# Fitting a nanobody to a helical patch on a DUF6455 protein

A methionine, flanked by leucines and ringed by polar side chains, lies at the heart of a mostly helical patch on a DUF6455 domain-containing protein from Rhodobacterales. That patch is the target for a nanobody (VHH). All structures and binding outcomes here come from computation, and none has been measured.

Target sequence: MTLATSAYTAPLGNPALHFELTRLAAANMGVCMSTAMASGALGVKDHADMITRCRSCPFAQACMEALAEGQVPAECGNRSLLYGLAG

Starting nanobody: QVQLQESGGGLVQAGGSLRLSCAASGRTDGFLAMGWFRQAPGKEREFVAAILMLGSKTYDADSVKGRFAISRDNAKNTVYLQMNSLKPEDTAVYYCAAILTLGPKWTEDLVDYWGQGTQVTVSS

Modelled complex:
């Protein structure tokens, strides 16, 4: 039996931190996530998927540094969804 | 439900060193940055230093660059401010700050939670 050692490689990032990081990334792209959810433009599943995607992102540190400068890195996995909500 | 407790303030001679600590308790896991501000008598509260809670990137005010260093102990939810080459103009109440929103300017408007402050007095 081969153990799946990849299951040990990285736990997901802290949920509260990545919730705030996702919110900040959205805000830098002109998206208010609470408004988008209230209007139905952002569903509960897509919202949860965005946060999970951020929690598993290998570029989270660089993303936070970029957000401190008012930018979102091109490697953000939420970029296309956020672009659609902004547009 | 967030408490920030500073310690390590006191009286020190010019040229001396001091290390401030800030221990965070409560719902601390959403902070994007922690840092230090200070307020001298009769002046507005001003930014001193900050550290991002993911990674170790730091930011310093020009007035303390090269003399003060902020650091973080991940295991203890604690940030430190090492203050070297202290000058009488560093005399102030130093406040720990916790921040949930980042921006290119480190103003007190970014701060979501404040500590009670610790006095640092630098004498000649």
């Amino acid at each position: 039996m081969t153990l799946a050692t990849s299951a040990y490689t990285a736990p997901l990032g802290n949920p509260a931190l990545h919730f705030e990081l996702t919110r900040l990334a959205a805000a830098n792209m002109g998206v208010c996530m609470s408004t988008a959810m209230a209007s139905g433009a952002l569903g509960v599943k897509d919202h949860a998927d965005m946060i999970t995607r951020c929690r598993s992102c290998p570029f989270a540190q660089a993303c936070m540094e970029a957000l401190a400068e008012g930018q979102v890195p091109a490697e953000c996995g939420n970029r296309s969804l956020l672009y659609g909500l902004a547009g | 439900q967030v408490q920030l407790q500073e310690s390590g303030g006191g009286l020190v001679q010019a040229g001396g060193s001091l290390r401030l600590s800030c221990a965070a308790s409560g719902r601390t896991d959403g902070f994007l940055a922690m840092g230090w501000f200070r307020q001298a008598p009769g002046k507005e509260r001003e930014f001193v230093a900050a550290i991002l809670m993911l990674g170790s990137k730091t930011y310093d005010a020009d007035s303390v660059k090269g003399r003060f260093a902020i650091s973080r102990d991940n295991a203890k939810n604690t940030v430190y401010l090492q203050m070297n080459s202290l000058k009488p103009e560093d005399t102030a109440v130093y406040y720990c700050a916790a921040i949930l929103t980042l921006g290119p300017k480190w103003t007190e408007d970014l701060v979501d939670y404040w500590g009670q402050g610790t006095q640092v007095t630098v004498s000649s």

Residues are numbered sequentially along each chain, not by an antibody scheme. Each variant is built on and compared with the incumbent, the best design so far.

## CDR2 and the neighbouring CDR1

What does Leu54Trp do? The binder's Leu54 nestles among the target's Leu17, Ala60, Gln61 and Met64. Predicted affinity decreases sharply, and no reliable binding pose emerges. Tryptophan is hydrophobic too, but its double ring is probably too large for this space.

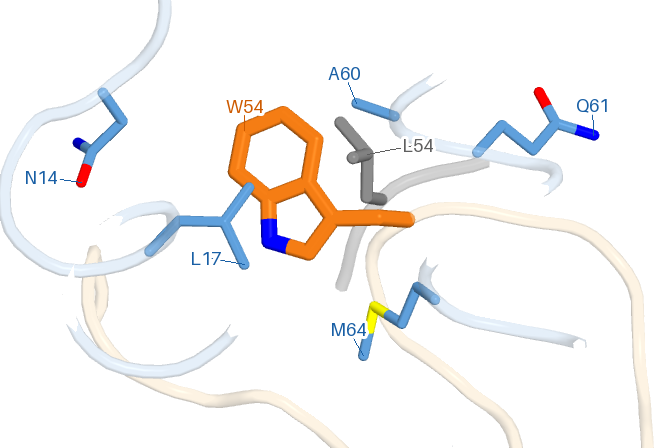
Leu54Trp near target Leu17, Ala60, Gln61 and Met64, with the old side chain gray, the new one orange and target residues blue. Dashes in these pictures mark polar contacts in a single prediction; the text goes by what most predictions agree on, which may be fewer bonds.

How does Gly55Asp fare next door? The binder's Gly55 only grazes target Gln61. Computed binding goes down steeply, leaving the pose uncertain. Aspartate may crowd the turn or bring its charge too near target Glu65.

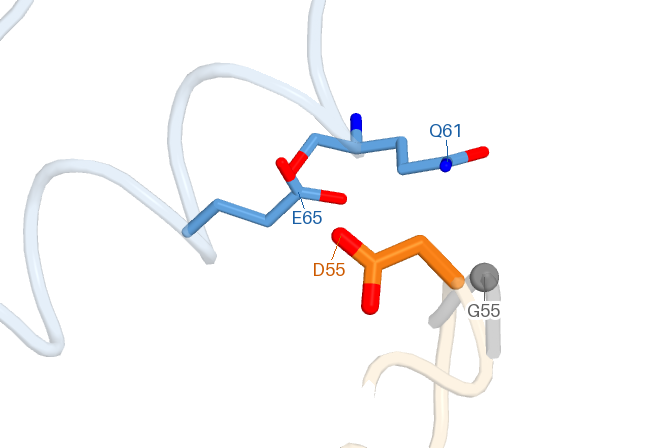
Gly55Asp laid onto the incumbent's pose, beside target Gln61 and Glu65.

What about Phe31Asn in CDR1? The binder's Phe31 makes only glancing contact with target Leu17. The substitution is predicted to be strongly deleterious, with no dependable complex. So light a contact hardly explains this, but the ring may support the loop's shape.

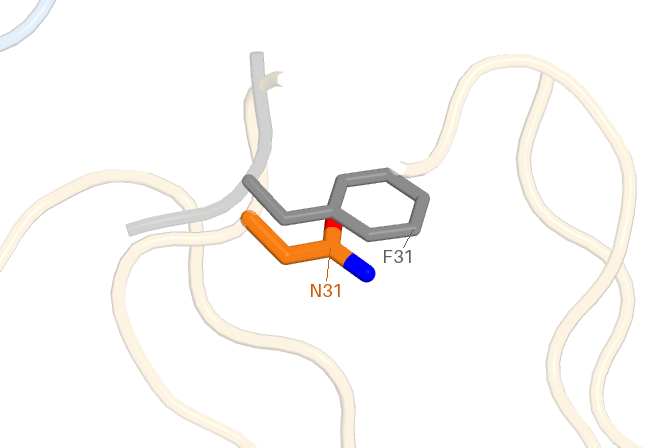
Phe31Asn, with no target residue close enough to draw.

How does a charge behave in Leu54Glu? It replaces the binder leucine that meets target Leu17, Ala60, Gln61 and Met64. The modelled interface deteriorates badly and cannot be placed with confidence. Burying a carboxylate among largely nonpolar neighbours is probably costly.

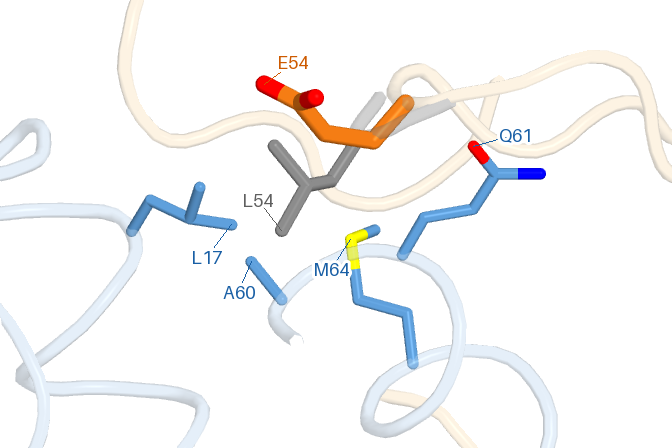
Leu54Glu with target Leu17, Ala60, Gln61 and Met64.

What happens with Leu52Glu/Leu54Ile/Tyr59Leu/Leu102Phe? Besides Leu54, this changes the binder's Leu52, which rests on target Met64 and Glu65; Tyr59, which brushes Glu65, Ala68 and Glu69; and Leu102 in CDR3, which lies against Leu24 and Ala68. The set is expected to reduce affinity greatly, and it yields no trustworthy pose. Glutamate beside target Glu65 is one suspect, but the four effects cannot be separated.

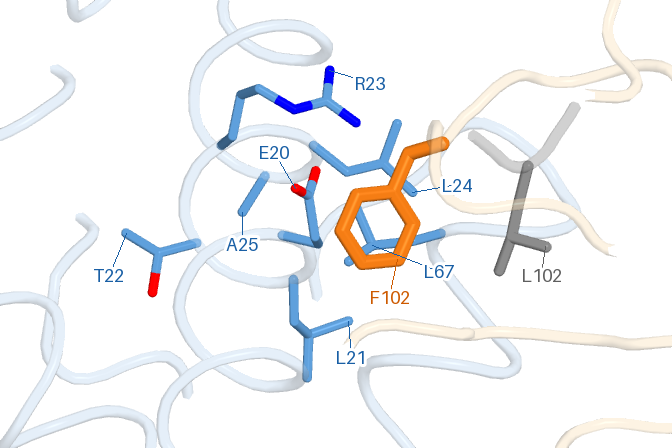
Leu102Phe laid onto the incumbent's pose, near target Glu20, Arg23, Leu24 and Leu67.

How does Leu52Val do on its own? The binder's leucine covers target Met64 and Glu65. Predicted affinity decreases heavily, and the binding mode becomes unclear. Valine is shorter and branches nearer the backbone, so it may fail to reach Met64.

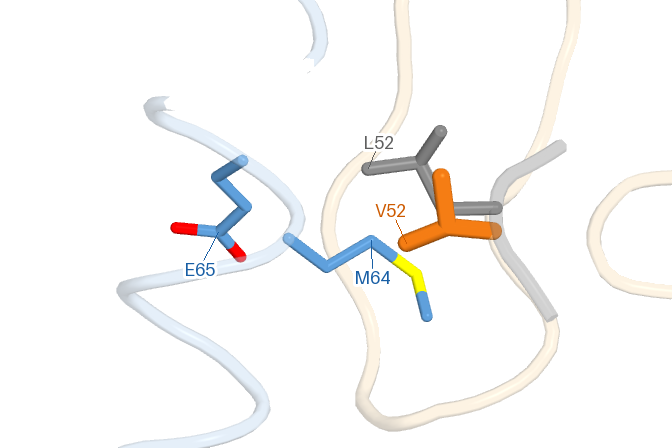
Leu52Val beside target Met64 and Glu65.

What does the extra hydroxyl of Phe31Tyr do? The binder's phenylalanine just skims target Leu17. Computed binding goes up, and this variant becomes the incumbent. Tyr31 touches Leu17 just as lightly, while three hydrogen bonds disappear: binder Asp29 to target Leu17, and binder Leu100 and Thr101 to target Arg23. The contacts do not explain the gain, though tyrosine keeps the ring that asparagine lacks.

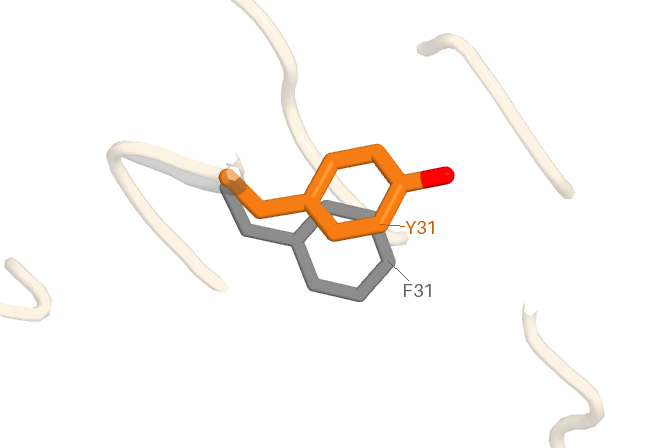
Phe31Tyr, with no target residue within drawing range.

## CDR3 and the target's Ala68

How does Leu102Arg play out? The binder's Leu102 sits on target Leu24 and Ala68. The substitution is predicted to be highly deleterious, and no convincing pose is found. A long, charged side chain probably fits poorly on this nonpolar surface.

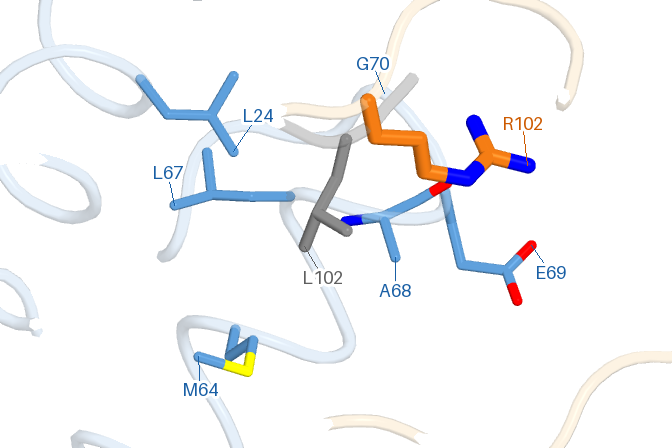
Leu102Arg laid onto the incumbent's pose, near target Leu24, Met64, Leu67 and Ala68.

What comes of Pro104Lys? The binder's Pro104 lightly touches target Ala68, Glu69 and Gly70. Predicted affinity decreases. Lysine keeps the same faint contacts and forms no salt bridge with Glu69, so the loop may lose proline's rigidity for nothing in return.

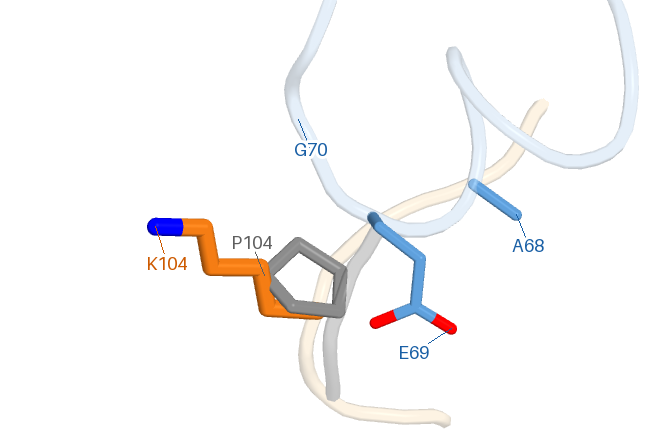
Pro104Lys beside target Ala68, Glu69 and Gly70.

## The loops around the target's Leu17

What is the effect of Met53Asp? The binder's Met53 sits at the fringe of target Leu17 and Met64. Computed binding goes far down. Asp53 does pack against Leu17, but that presses a charge onto a hydrocarbon surface, which is likely unfavourable.

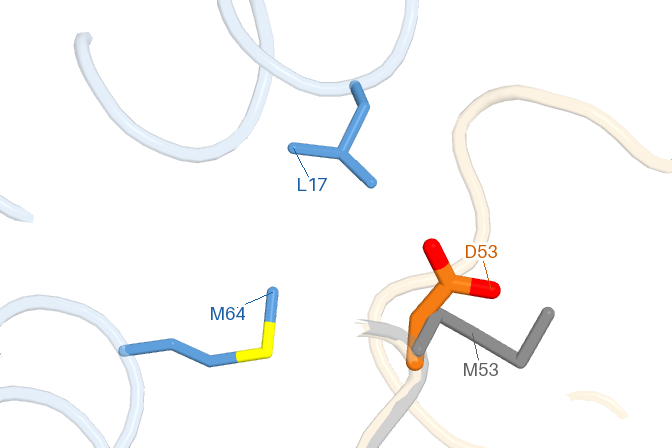
Met53Asp with target Leu17 and Met64.

And Asp29Thr/Gly30Leu/Gly55Tyr/Lys57Arg? In the incumbent, Asp29 leans on target Ala16, Gly30 skims Asn14, Ala16, Leu17 and Glu20, Gly55 grazes Gln61, and Lys57 lies along Glu65. The modelled interface deteriorates severely, with no settled pose. Replacing two glycines with bulky residues could distort both loops, although no single substitution can be blamed.

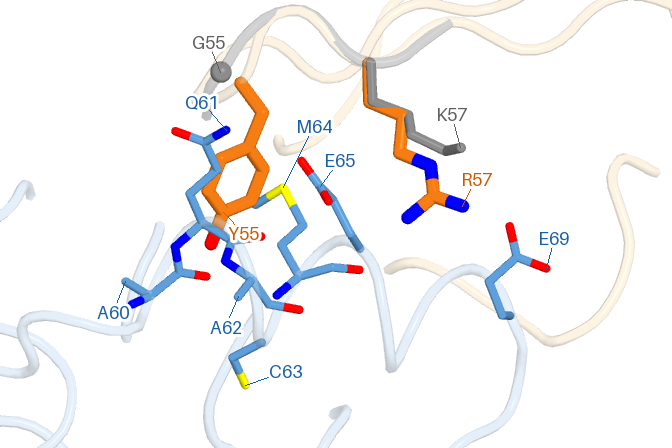
Gly55Tyr and Lys57Arg laid onto the incumbent's pose, near target Gln61, Met64, Glu65 and Glu69.

How does Gly55His compare? The binder's glycine has just its slight contact with target Gln61. Histidine is expected to reduce affinity drastically, and its complex is unreliable. As histidine is mostly neutral, charge alone is unlikely to be the trouble here.

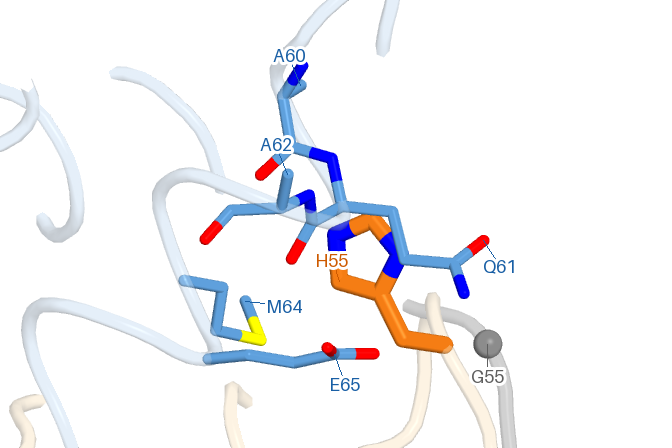
Gly55His laid onto the incumbent's pose, near target Ala60, Gln61 and Glu65.

What does Leu32Val do in CDR1? The binder's Leu32 contacts target Leu17, Glu20, Leu21 and Met64. Predicted affinity decreases steeply, and the nanobody has no well-defined placement. The shorter valine probably cannot bridge the two helices as leucine does.

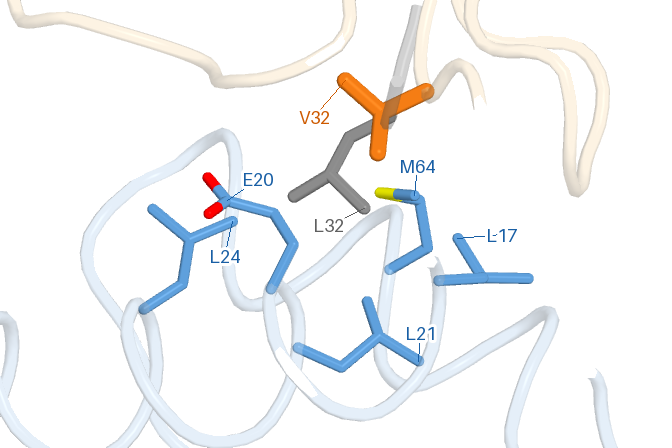
Leu32Val among target Leu17, Glu20, Leu21, Leu24 and Met64.

What about a small side chain, as in Gly55Ser? Again the binder's glycine is only just in touch with target Gln61. Computed binding goes down sharply, without a credible pose. With aspartate, histidine and serine all faring alike, the turn probably needs glycine's backbone freedom or has no room for a side chain.

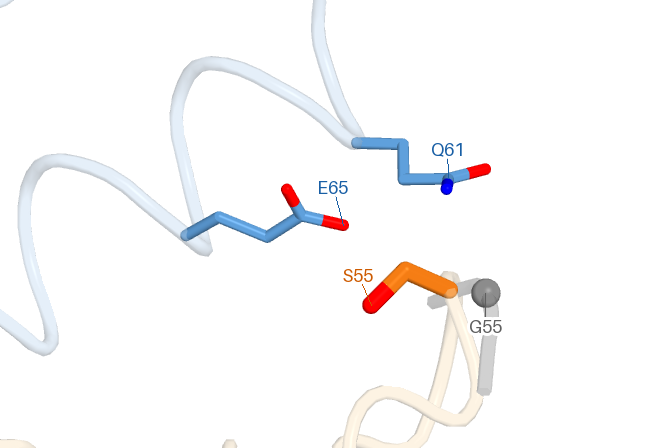
Gly55Ser laid onto the incumbent's pose, beside target Gln61 and Glu65.

## CDR3 and CDR2 along the Met64 helix

What does Lys105His change? The binder's Lys105 has no consistent contact with the target. The substitution is predicted to be beneficial and joins Tyr31 in the new incumbent. His105 makes no lasting contact either, but binder Leu52 now reaches target Ala68, and binder Leu102 adds Met64 and Leu67. The effect looks indirect, perhaps through how CDR3 settles.

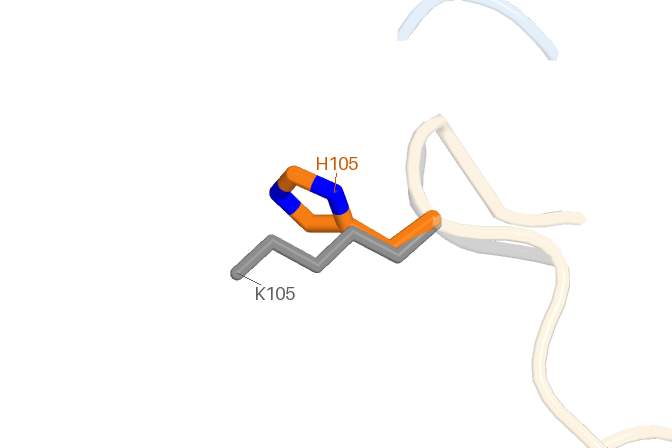
Lys105His, with no target residue near enough to show.

How does Met53Thr fare? The binder's methionine lies loosely beside target Leu17 and Met64. The modelled interface deteriorates. Thr53 packs on Leu17, but binder Leu52 and Tyr59 lose target Ala68, and binder Lys57 loses a salt bridge that the incumbent makes with target Glu69. As with aspartate, a shorter residue comes closer to Leu17, which in this background may pull CDR2 out of position.

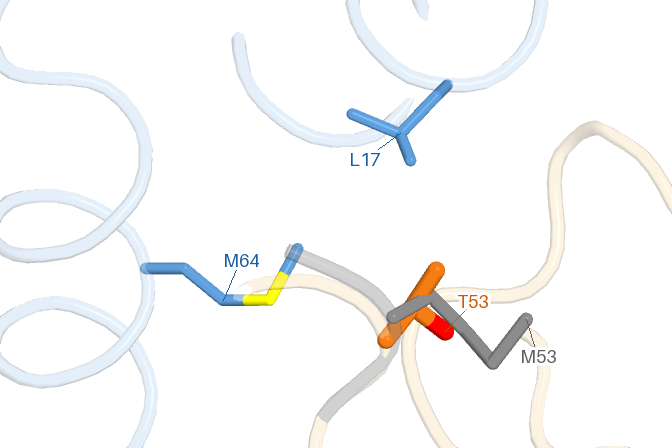
Met53Thr with target Leu17 and Met64.

What results from Tyr31Phe/Met53Thr/Ile99Phe/Leu102Ala? In the incumbent, Tyr31 brushes target Leu17, Met53 brushes Leu17 and Met64, Ile99 makes no stable target contact, and Leu102 covers Leu24, Met64, Leu67 and Ala68. Predicted affinity increases, and the variant takes over as incumbent.

Phe31 and Thr53 keep the light contacts, Phe99 has no steady one, and Ala102 retains only Ala68. Binder Asp29 moves from target Ala16 to Asn14, forming a hydrogen bond, and the backbone of binder Leu100 regains its bond to target Arg23. Binder Tyr59 stops packing on target Ala68 and Glu69. The loops may have reseated together, and no one substitution earns the credit. Met53Thr is unfavourable alone, so context evidently matters.

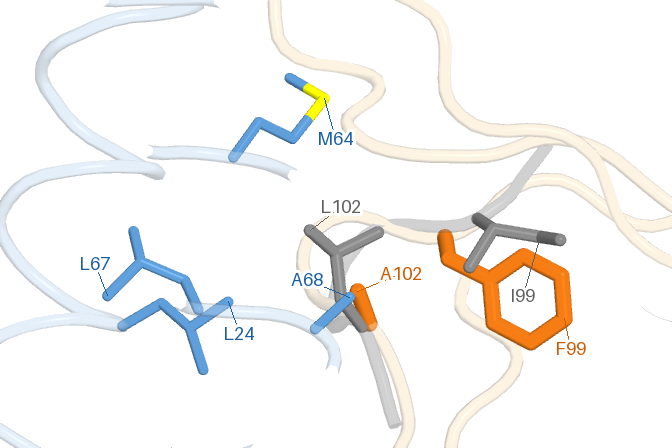
Leu102Ala and Ile99Phe, with target Leu24, Met64, Leu67 and Ala68.

## What the target wants

That variant is the overall best, with a confidently modelled interface and predicted binding far above the start. It carries Met53Thr/Ile99Phe/Leu102Ala/Lys105His, with position 31 back to phenylalanine.

Final nanobody: QVQLQESGGGLVQAGGSLRLSCAASGRTDGFLAMGWFRQAPGKEREFVAAILTLGSKTYDADSVKGRFAISRDNAKNTVYLQMNSLKPEDTAVYYCAAFLTAGPHWTEDLVDYWGQGTQVTVSS

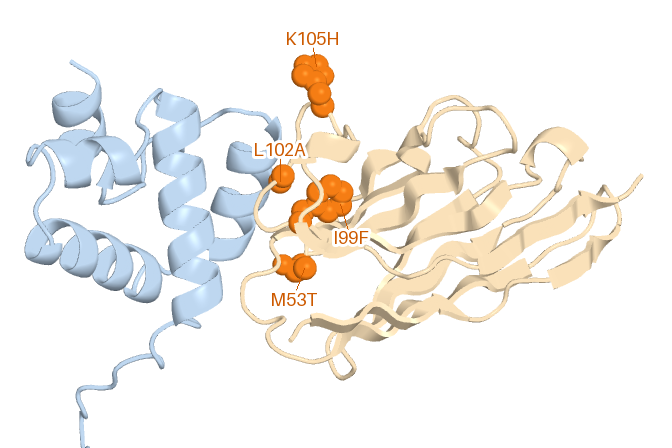
The final complex, with the target pale blue, the binder pale orange and side chains that differ from the start as orange spheres.

The predictions favor three binder leucines, at 32, 52 and 54, gathered around target Met64. Leu32 also spans Leu17, Glu20, Leu21 and Leu24, Leu52 extends to Glu65 and Ala68, and Leu54 fits among Leu17, Ala60 and Gln61. They disfavor valine at 32 or 52, and tryptophan or glutamate at 54.

Polar contacts frame this core in the final model: binder Asp29 with target Asn14, Lys57 with Glu69, and the Leu100 backbone with Arg23. None is tested in isolation.

Positions that hardly touch the target matter too. The predictions favor glycine at binder position 55, an aromatic ring at 31, proline over lysine at 104 and histidine over lysine at 105. Position 102 accommodates leucine or, alongside other substitutions, alanine. Arginine there and aspartate at 53 are both predicted to be costly, which argues for keeping charges at the rim and away from the target's nonpolar centre.